Editing a helical minibinder against ArsR

The target is ArsR, a bacterial transcriptional regulator of arsenical resistance.

Target sequence: MKNETAVAALAALAQDSRLAIFRLLVQAGPDGVSAGRIREALGVAPATLSFHLKELVHAGLIKNTQEGKFVIYRAQFETMNALIAFLTEHCCEGNPQGCGVPDVACKPAATKRGGVSTEPA

Starting design, a 66-residue minibinder: GESEKEAIRKAAEALQTWWRKQVAKLSDGDDDDDDDDALEELEKEVIPLAKAAAKGLKKLLKESKS

Backbone model:
């Protein structure tokens, strides 16, 4: 993940309406949700929602596709996984054990230490 | 500086916790859905941390280019 992409993703998530939109799309799963349904679920004004969706798309956190007459938005799980991995790489110095992260959200510390007999635990 | 790195660390921890809860809801239909109140409290912490991390990361990038 590029540094500018990480900045954009953090900024996009740092707003209550945008975080709520992203959470809603994550919960909807791979099928996604139309803009109209997002608007009805969250009660956001149409112009405000359009701006927030554009910010989330620009950050790579969601994607839109044209499906018939509707535009469908879907959360990009890989982008979120990559963001968390990027941030833990900087804060944990590549050691996710220091952050207490399961292997889903952060890559295991695959340091090749040669021979695996490390006694400290 | 170091305050920017700390902001990034705090955001990483908060986002990981938040994201793990979202993924668990999808993968395990038996998750009791910690009520919406607990999730809202977590999001109230995530938002300012992500904001500080975005600013901190942007500042670190400018400093490394100078």
């Amino acid at each position: 993940m590029k540094n500018e992409t990480a900045v954009a993703a953090l900024a996009a998530l740092a707003q209550d309406s945008r975080l709520a939109i992203f959470r809603l799309l994550v919960q909807a799963g791979p099928d996604g949700v139309s803009a109209g349904r997002i608007r009805e679920a969250l009660g956001v004004a149409p112009a405000t929602l359009s701006f927030h969706l554009k910010e989330l798309v620009h950050a790579g956190l969601i994607k839109n596709t044209q499906e018939g007459k509707f535009v469908i938005y879907r959360a990009q799980f890989e982008t979120m996984n990559a963001l968390i991995a990027f941030l833990t790489e900087h804060c944990c110095e590549g050691n996710p054990q220091g952050c207490g992260v399961p292997d889903v959200a952060c890559k295991p510390a695959a340091t090749k230490r040669g021979g695996v007999s490390t006694e400290p635990a | 500086g170091e305050s920017e790195k700390e902001a990034i660390r705090k955001a990483a921890e908060a986002l990981q916790t938040w994201w793990r809860k979202q993924v668990a809801k999808l993968s395990d239909g038996d998750d009791d859905d910690d009520d919406d109140d607990a999730l809202e409290e977590l999001e109230k912490e995530v938002i300012p941390l992500a904001k500080a991390a975005a600013k901190g990361l942007k500042k670190l990038l400018k400093e490394s280019k100078s």

The binder lays two helices against a largely helical surface. On helix 1, I8, A12, L15 and Q16 cover the target's L87, M80 and I84, while W18 and W19 meet the hydrophobic patch around the target's F22 and M80. Farther along, the binder's Q22 and L26 reach the target's Q27. On helix 2, E43 forms a salt bridge with the target's R23, and the stretch from I47 to L61 follows the target from L19 back to N3.

All structures and outcomes here are predictions from a model, and none has been tested experimentally. Each trial edits the best design so far, called the template, and edited positions always belong to the binder.

1. The variant with Q to R at position 16 and Q to L at position 22 is compared with the starting design, and its predicted binding is better. Position 16 stays against the target's I84. L22 gives up a hydrogen bond to the target's Q27 but rests against R23, V26 and Q27, while the binder's W18 loses touch with R23. Added nonpolar contact at the target's V26 may outweigh the lost bond, though neither edit is tested alone. Both enter the template.

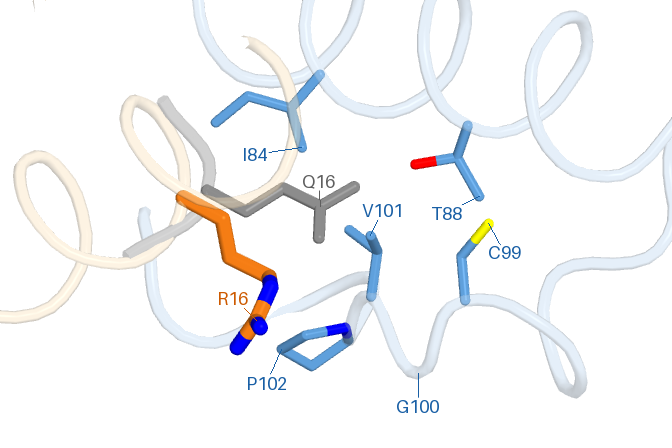
Q to R at position 16, with the old side chain in gray, the new one in orange, and target residues including I84, T88 and P102 in blue. Dashes in these pictures mark polar contacts in a single prediction; a bond that most other predictions lack is treated as absent in the text.

2. Following E to D at position 40 and L to I at position 61, the complex is predicted to be more stable. Where E40 only grazes the target's R23, the shorter D40 forms a salt bridge with it. The binder's D36 gains one too, although its K25 now sits near that same positive charge. I61 keeps leucine's contact with the target's N3. Better charge pairing is a plausible cause, but either edit could contribute, and both are carried forward.

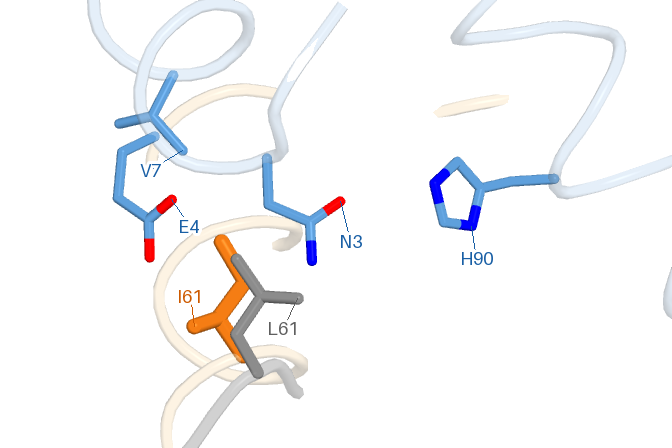
L to I at position 61, beside the target's N3, E4, V7 and H90.

3. Should R to K at position 16 and A to N at position 54 be made, predicted recognition of the target stays about the same. K16 keeps the target's I84 and adds P102. N54 trades contact with the target's L10 for a hydrogen bond to the backbone of V7, remaining against A11. The gains and losses may cancel, or each may be small. The template is unchanged.

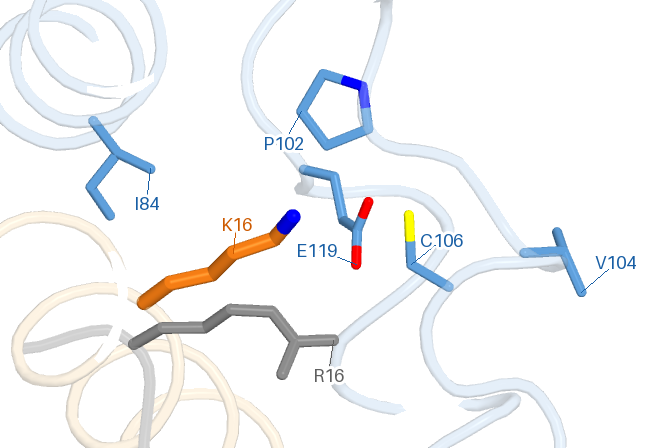
R to K at position 16, with the target's I84, P102 and V104.

4. For K to R at position 51, we'd expect binding on par with the template's. Lysine only brushes the target's A14, whereas arginine donates a hydrogen bond to the backbone of that loop residue. Such a bond competes with water, which may be why it brings no clear benefit. The template keeps K51.

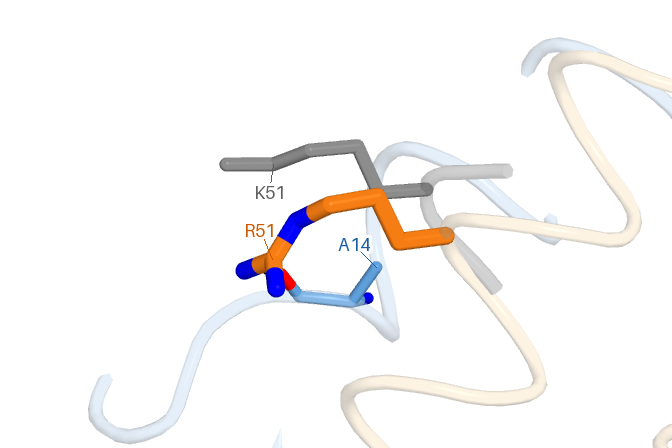
K to R at position 51, next to the target's A14.

5. As a variant of the template, E to L at position 43 is predicted to be a far weaker binder. Leucine preserves the contact with the target's L19 but cannot form the salt bridge to R23. Because this edit stands alone, it is good evidence that the charge pair matters, even with the binder's D36 and D40 nearby. E43 stays.

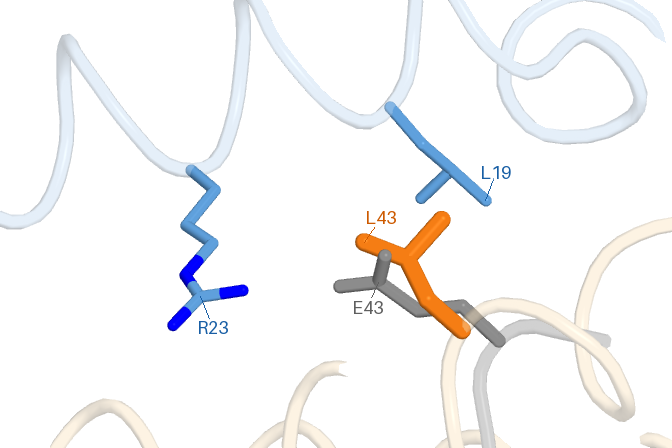
E to L at position 43, with the target's L19 and R23.

6. The variant with W to F at both positions 18 and 19 is weighed against the template, and its modelled binding is worse. F18 holds the target's L19 but no longer reaches F22 or M80. F19 retains its nonpolar partners but, lacking tryptophan's ring NH, loses the hydrogen bond to the target's N81. Smaller aromatic rings seem insufficient at one or both positions, and the template keeps its tryptophans.

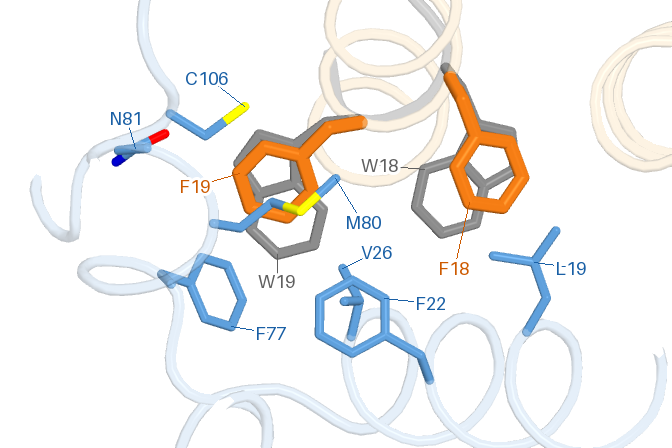
W to F at positions 18 and 19, among the target's L19, F22, F77, M80 and N81.

7. Following L to H at position 22 and L to A at position 39, the modelled complex is much less stable. H22 touches the target's R23 but leaves V26 and Q27, and A39 falls short of R23. The salt bridges from the binder's D36 and D40 also vanish. The leucines may both cover the target and help hold its arginine toward those acids. Neither edit is kept.

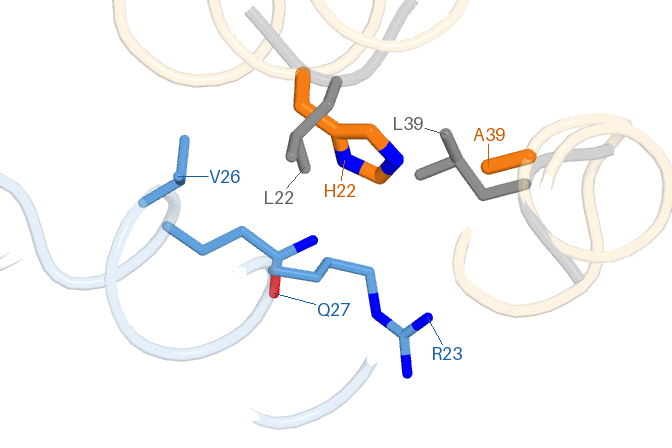
L to H at position 22 and L to A at position 39, around the target's R23, V26 and Q27.

8. Should I to L at position 47 be made, recognition of the target is expected to continue essentially unaltered. Both isomers lie against the target's A14, Q15, D16 and L19, which suggests that this site tolerates different branching in a nonpolar side chain of the same size. I47 remains in the template.

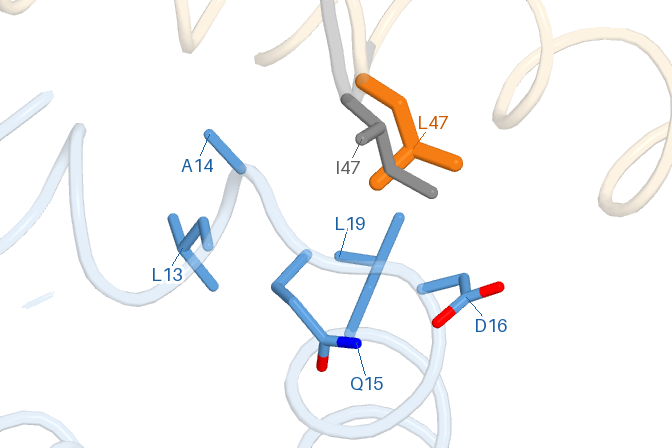
I to L at position 47, against the target's A14, Q15, D16 and L19.

9. For I to M at position 47 with I to L at position 61, we'd expect weaker binding than the template's. M47 keeps the target's A14, Q15 and D16 but loses L19, and the restored L61 still meets N3. New contacts elsewhere, including the binder's A50 with the target's L13, do not compensate. Flexible methionine may fit less snugly, or undoing the earlier edit at 61 may carry the cost. The template stands.

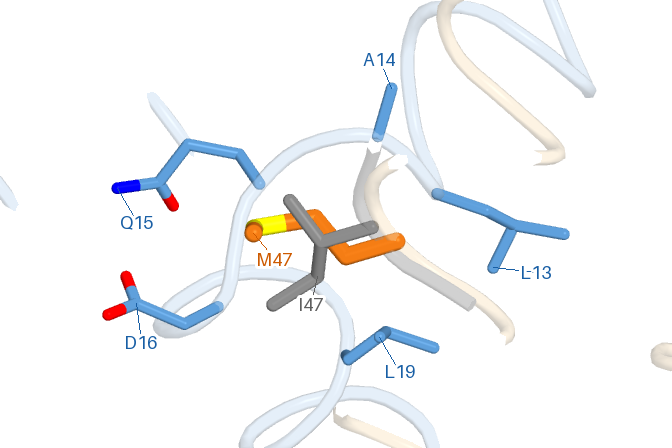
I to M at position 47, with the target's A14, Q15, D16 and L19.

10. With I to F at position 8 and L to N at position 57, the variant is a much weaker binder in the model. F8 stays on the target's L87 and adds H90. N57 hydrogen-bonds to the backbone of the target's N3 and keeps V7, but gives up A6 and F86. A polar amide probably suits this nonpolar patch poorly, though the bulkier F8 may share the blame. Both edits are dropped.

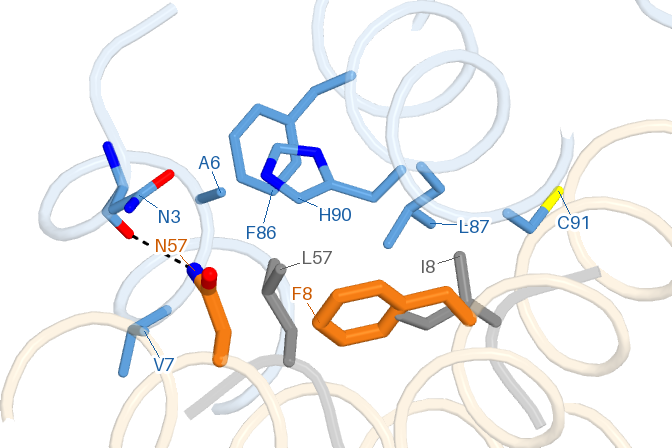
L to N at position 57 and I to F at position 8, with the target's N3, V7, F86, L87 and H90.

11. The variant with L to K at position 57 is assessed against the template, and its computed binding is worse. Lysine's long chain still lies along the target's V7 and F86, and it adds hydrogen bonds to N3 and H90, but A6 is lost. As with asparagine, new polar bonds apparently fail to replace leucine's fit, perhaps because polar groups must shed water to enter here. L57 is retained.

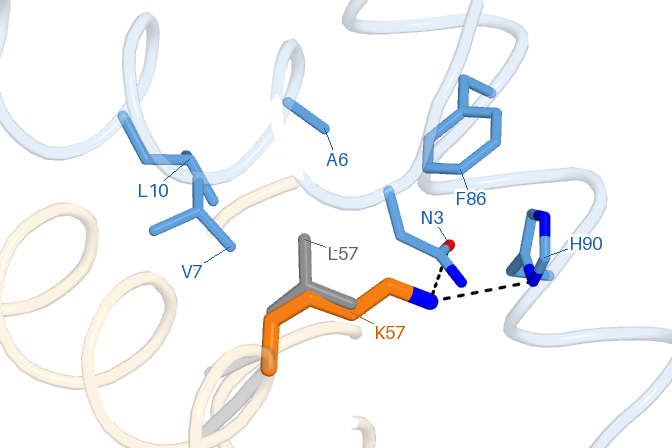
L to K at position 57, among the target's N3, A6, V7, F86 and H90.

12. Following W to K at position 18 and R to I at position 20, predicted stability of the complex falls sharply. Tryptophan spans the target's L19, F22 and M80, whereas lysine finds no lasting partner. The binder's A54 also loses the target's A11. Position 20 has no steady hold on the target before or after, so uncovering the hydrophobic patch is the likelier cause. The template takes neither edit.

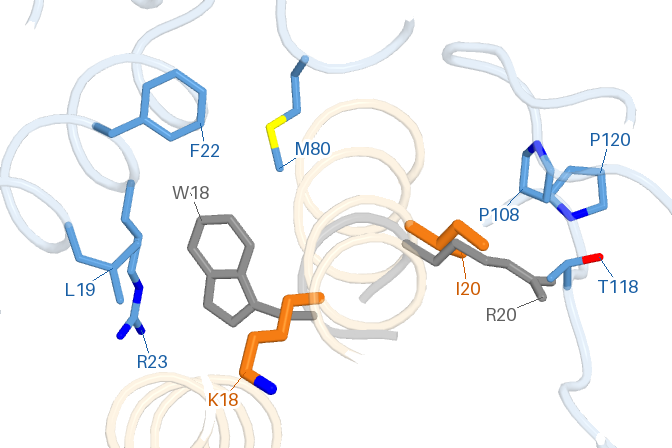
W to K at position 18 and R to I at position 20, with the target's L19, F22, R23 and M80.

13. Should L to F at position 15 and L to Y at position 22 be made, recognition is predicted to deteriorate greatly. F15 reaches beyond the target's M80 to L10 and L13. Y22 hydrogen-bonds to the backbone of the target's R23 but leaves Q27. Meanwhile, the binder's L26 loses the target's F77, and the binder's D36 loses its salt bridge. One or both rings may be large enough to displace their neighbours. Both leucines stay.

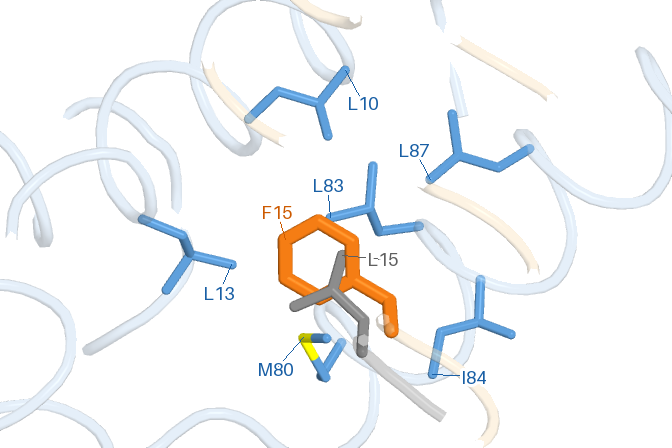
L to F at position 15, near the target's L10, L13, M80 and I84.

14. For L to G at position 26 with E to L at position 43, we'd expect binding far weaker than the template's. Glycine abandons the target's V26, Q27 and F77, and position 43 again loses its salt bridge to R23. Since the edit at 43 is already very damaging alone, this trial cannot show what L26 is worth. Neither edit goes forward.

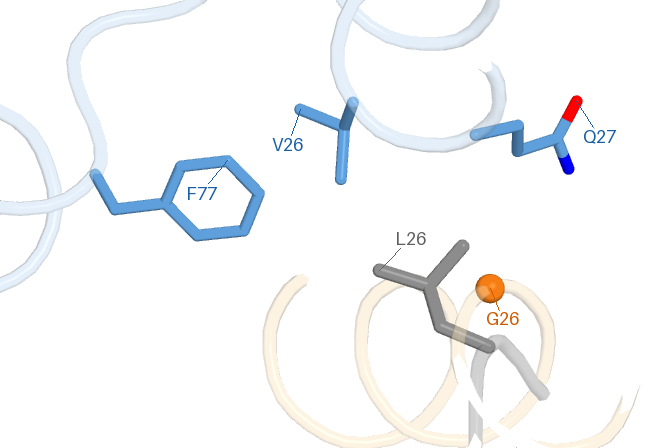
L to G at position 26, facing the target's V26, Q27 and F77.

15. As a variant of the template, W to I at position 18 with R to V at position 20 is a weaker predicted binder. I18 loses the target's L19, F22 and M80, while V20 merely skims V104. Taken with the phenylalanine and lysine variants, this suggests that position 18 needs reach as well as nonpolar character, although each came with a second edit. The template is unchanged.

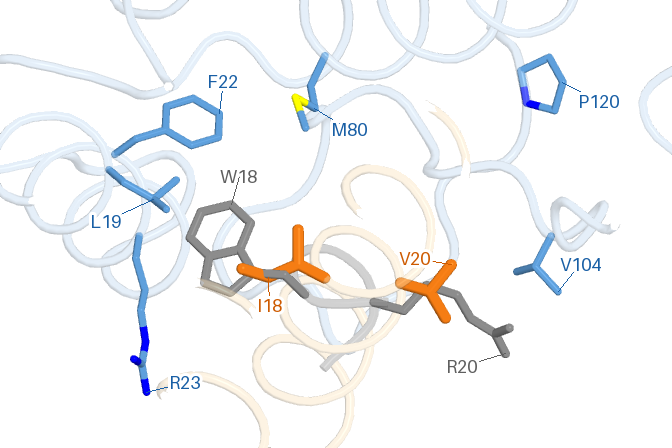
W to I at position 18 and R to V at position 20, with the target's L19, F22, M80 and V104.

16. The variant with R to E at position 16 and A to S at position 50 is set against the template, and its predicted binding is roughly equivalent. E16 still leans on the target's I84, and S50 keeps A14 while adding L10. With arginine, lysine and glutamate all tolerated, position 16 seems to act through the carbon stem of its side chain more than its charge. Neither edit is adopted.

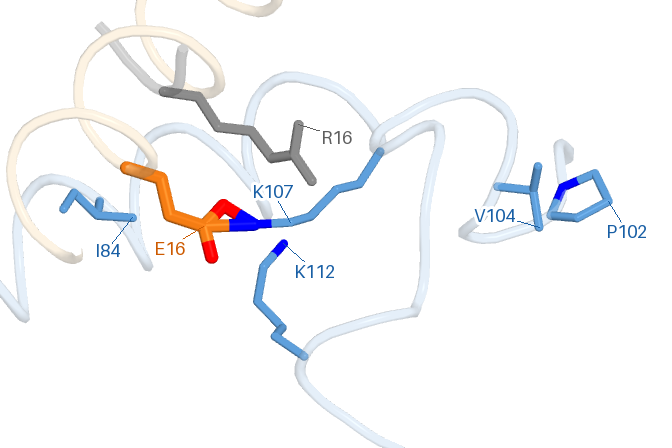
R to E at position 16, with the target's I84, P102, V104 and K107.

17. Following W to T at position 19 and L to F at position 39, the complex is computed to be far less stable. W19 touches the target's F22, V26, F77, M80 and I84 and hydrogen-bonds to N81, while threonine scarcely reaches M80 and I84. The binder's W18 and L26 also lose the target's M80 and F77, respectively. F39 remains on the target's R23, so the gap at 19 is the more probable cause. Both edits are discarded.

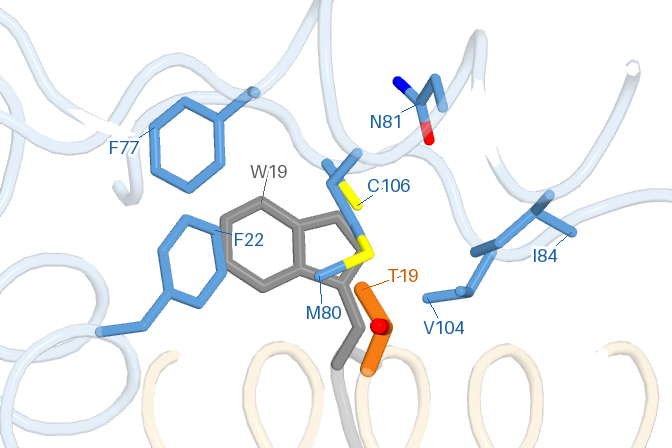
W to T at position 19, among the target's F22, F77, M80, N81 and I84.

18. Should E to P at position 2 be made, recognition of the target is predicted to improve. Neither residue makes lasting contact with the target, so the contacts do not explain the gain. Proline is often well accommodated at the start of a helix and might steady helix 1, but that is conjecture. P2 joins the template.

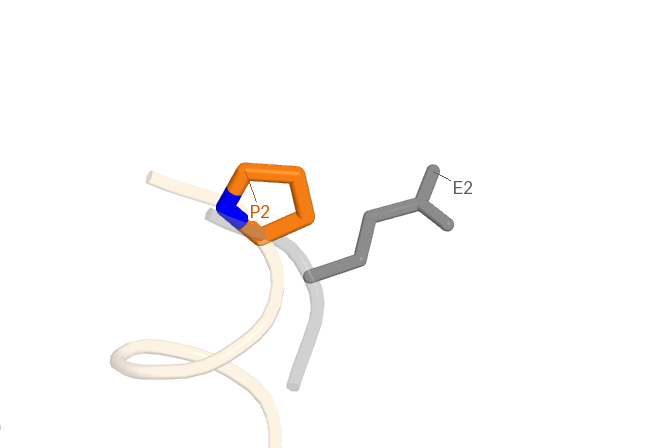
E to P at position 2, with no target residue close enough to draw.

19. For E to R at position 13 with R to N at position 20, we'd expect binding on par with the updated template's. Both positions lie on helix 1, and neither engages the target steadily before or after, which probably explains why their charges can change with little effect. The template stays as it is.

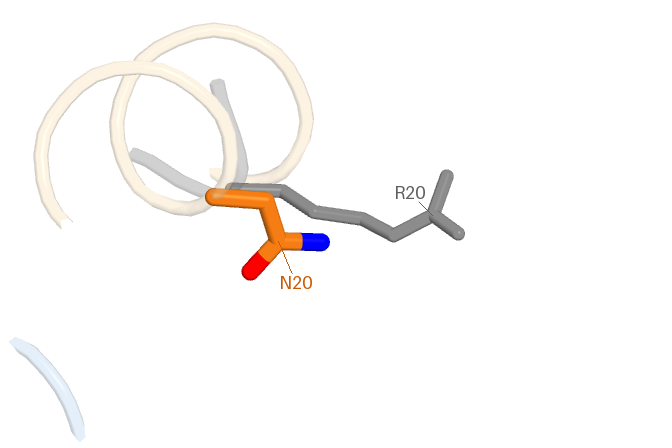
R to N at position 20, with no target residue near enough to be shown.

The best design overall is the template from trial 18, which is predicted to bind far better than the starting design. It carries E to P at position 2, Q to R at position 16, Q to L at position 22, E to D at position 40 and L to I at position 61. Its interface is modelled with confidence and also includes a salt bridge between the binder's K5 and the target's E93.

Final sequence: GPSEKEAIRKAAEALRTWWRKLVAKLSDGDDDDDDDDALDELEKEVIPLAKAAAKGLKKLIKESKS

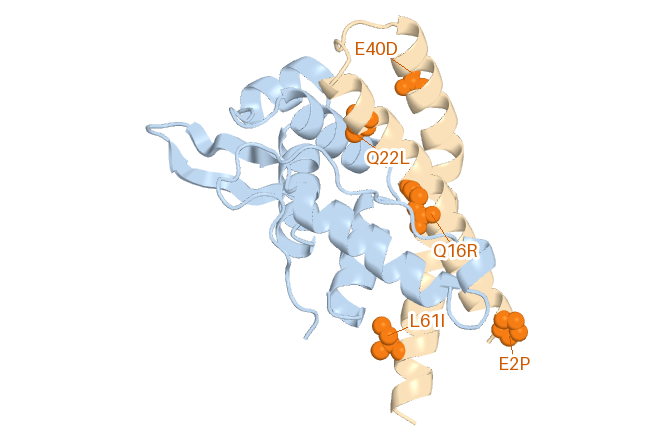
The whole final complex, with the target in pale blue, the binder in pale orange, and side chains that differ from the start as orange spheres.

Against this target, the predictions favor large aromatic side chains over the patch formed by its L19, F22, V26, F77 and M80. Tryptophans at binder positions 18 and 19 serve best among those tried, with the latter also bonding to the target's N81. Around the target's R23, they favor acidic binder residues, most clearly E43, supported by D36 and D40 and flanked by leucines at 22 and 39.

Elsewhere on the binder, the favored designs use medium aliphatic side chains: leucine at 15 and 57, isoleucine or leucine at 47, and isoleucine at 61, although the evidence at 15, 22, 39, 40 and 61 comes only from paired edits. Proline is favored at position 2, while positions 13, 16, 20 and 51 appear tolerant. The predictions argue against shrinking the tryptophans, removing the charge at 43, crowding rings into 15 and 22, or trading a close nonpolar fit at 57 for extra hydrogen bonds.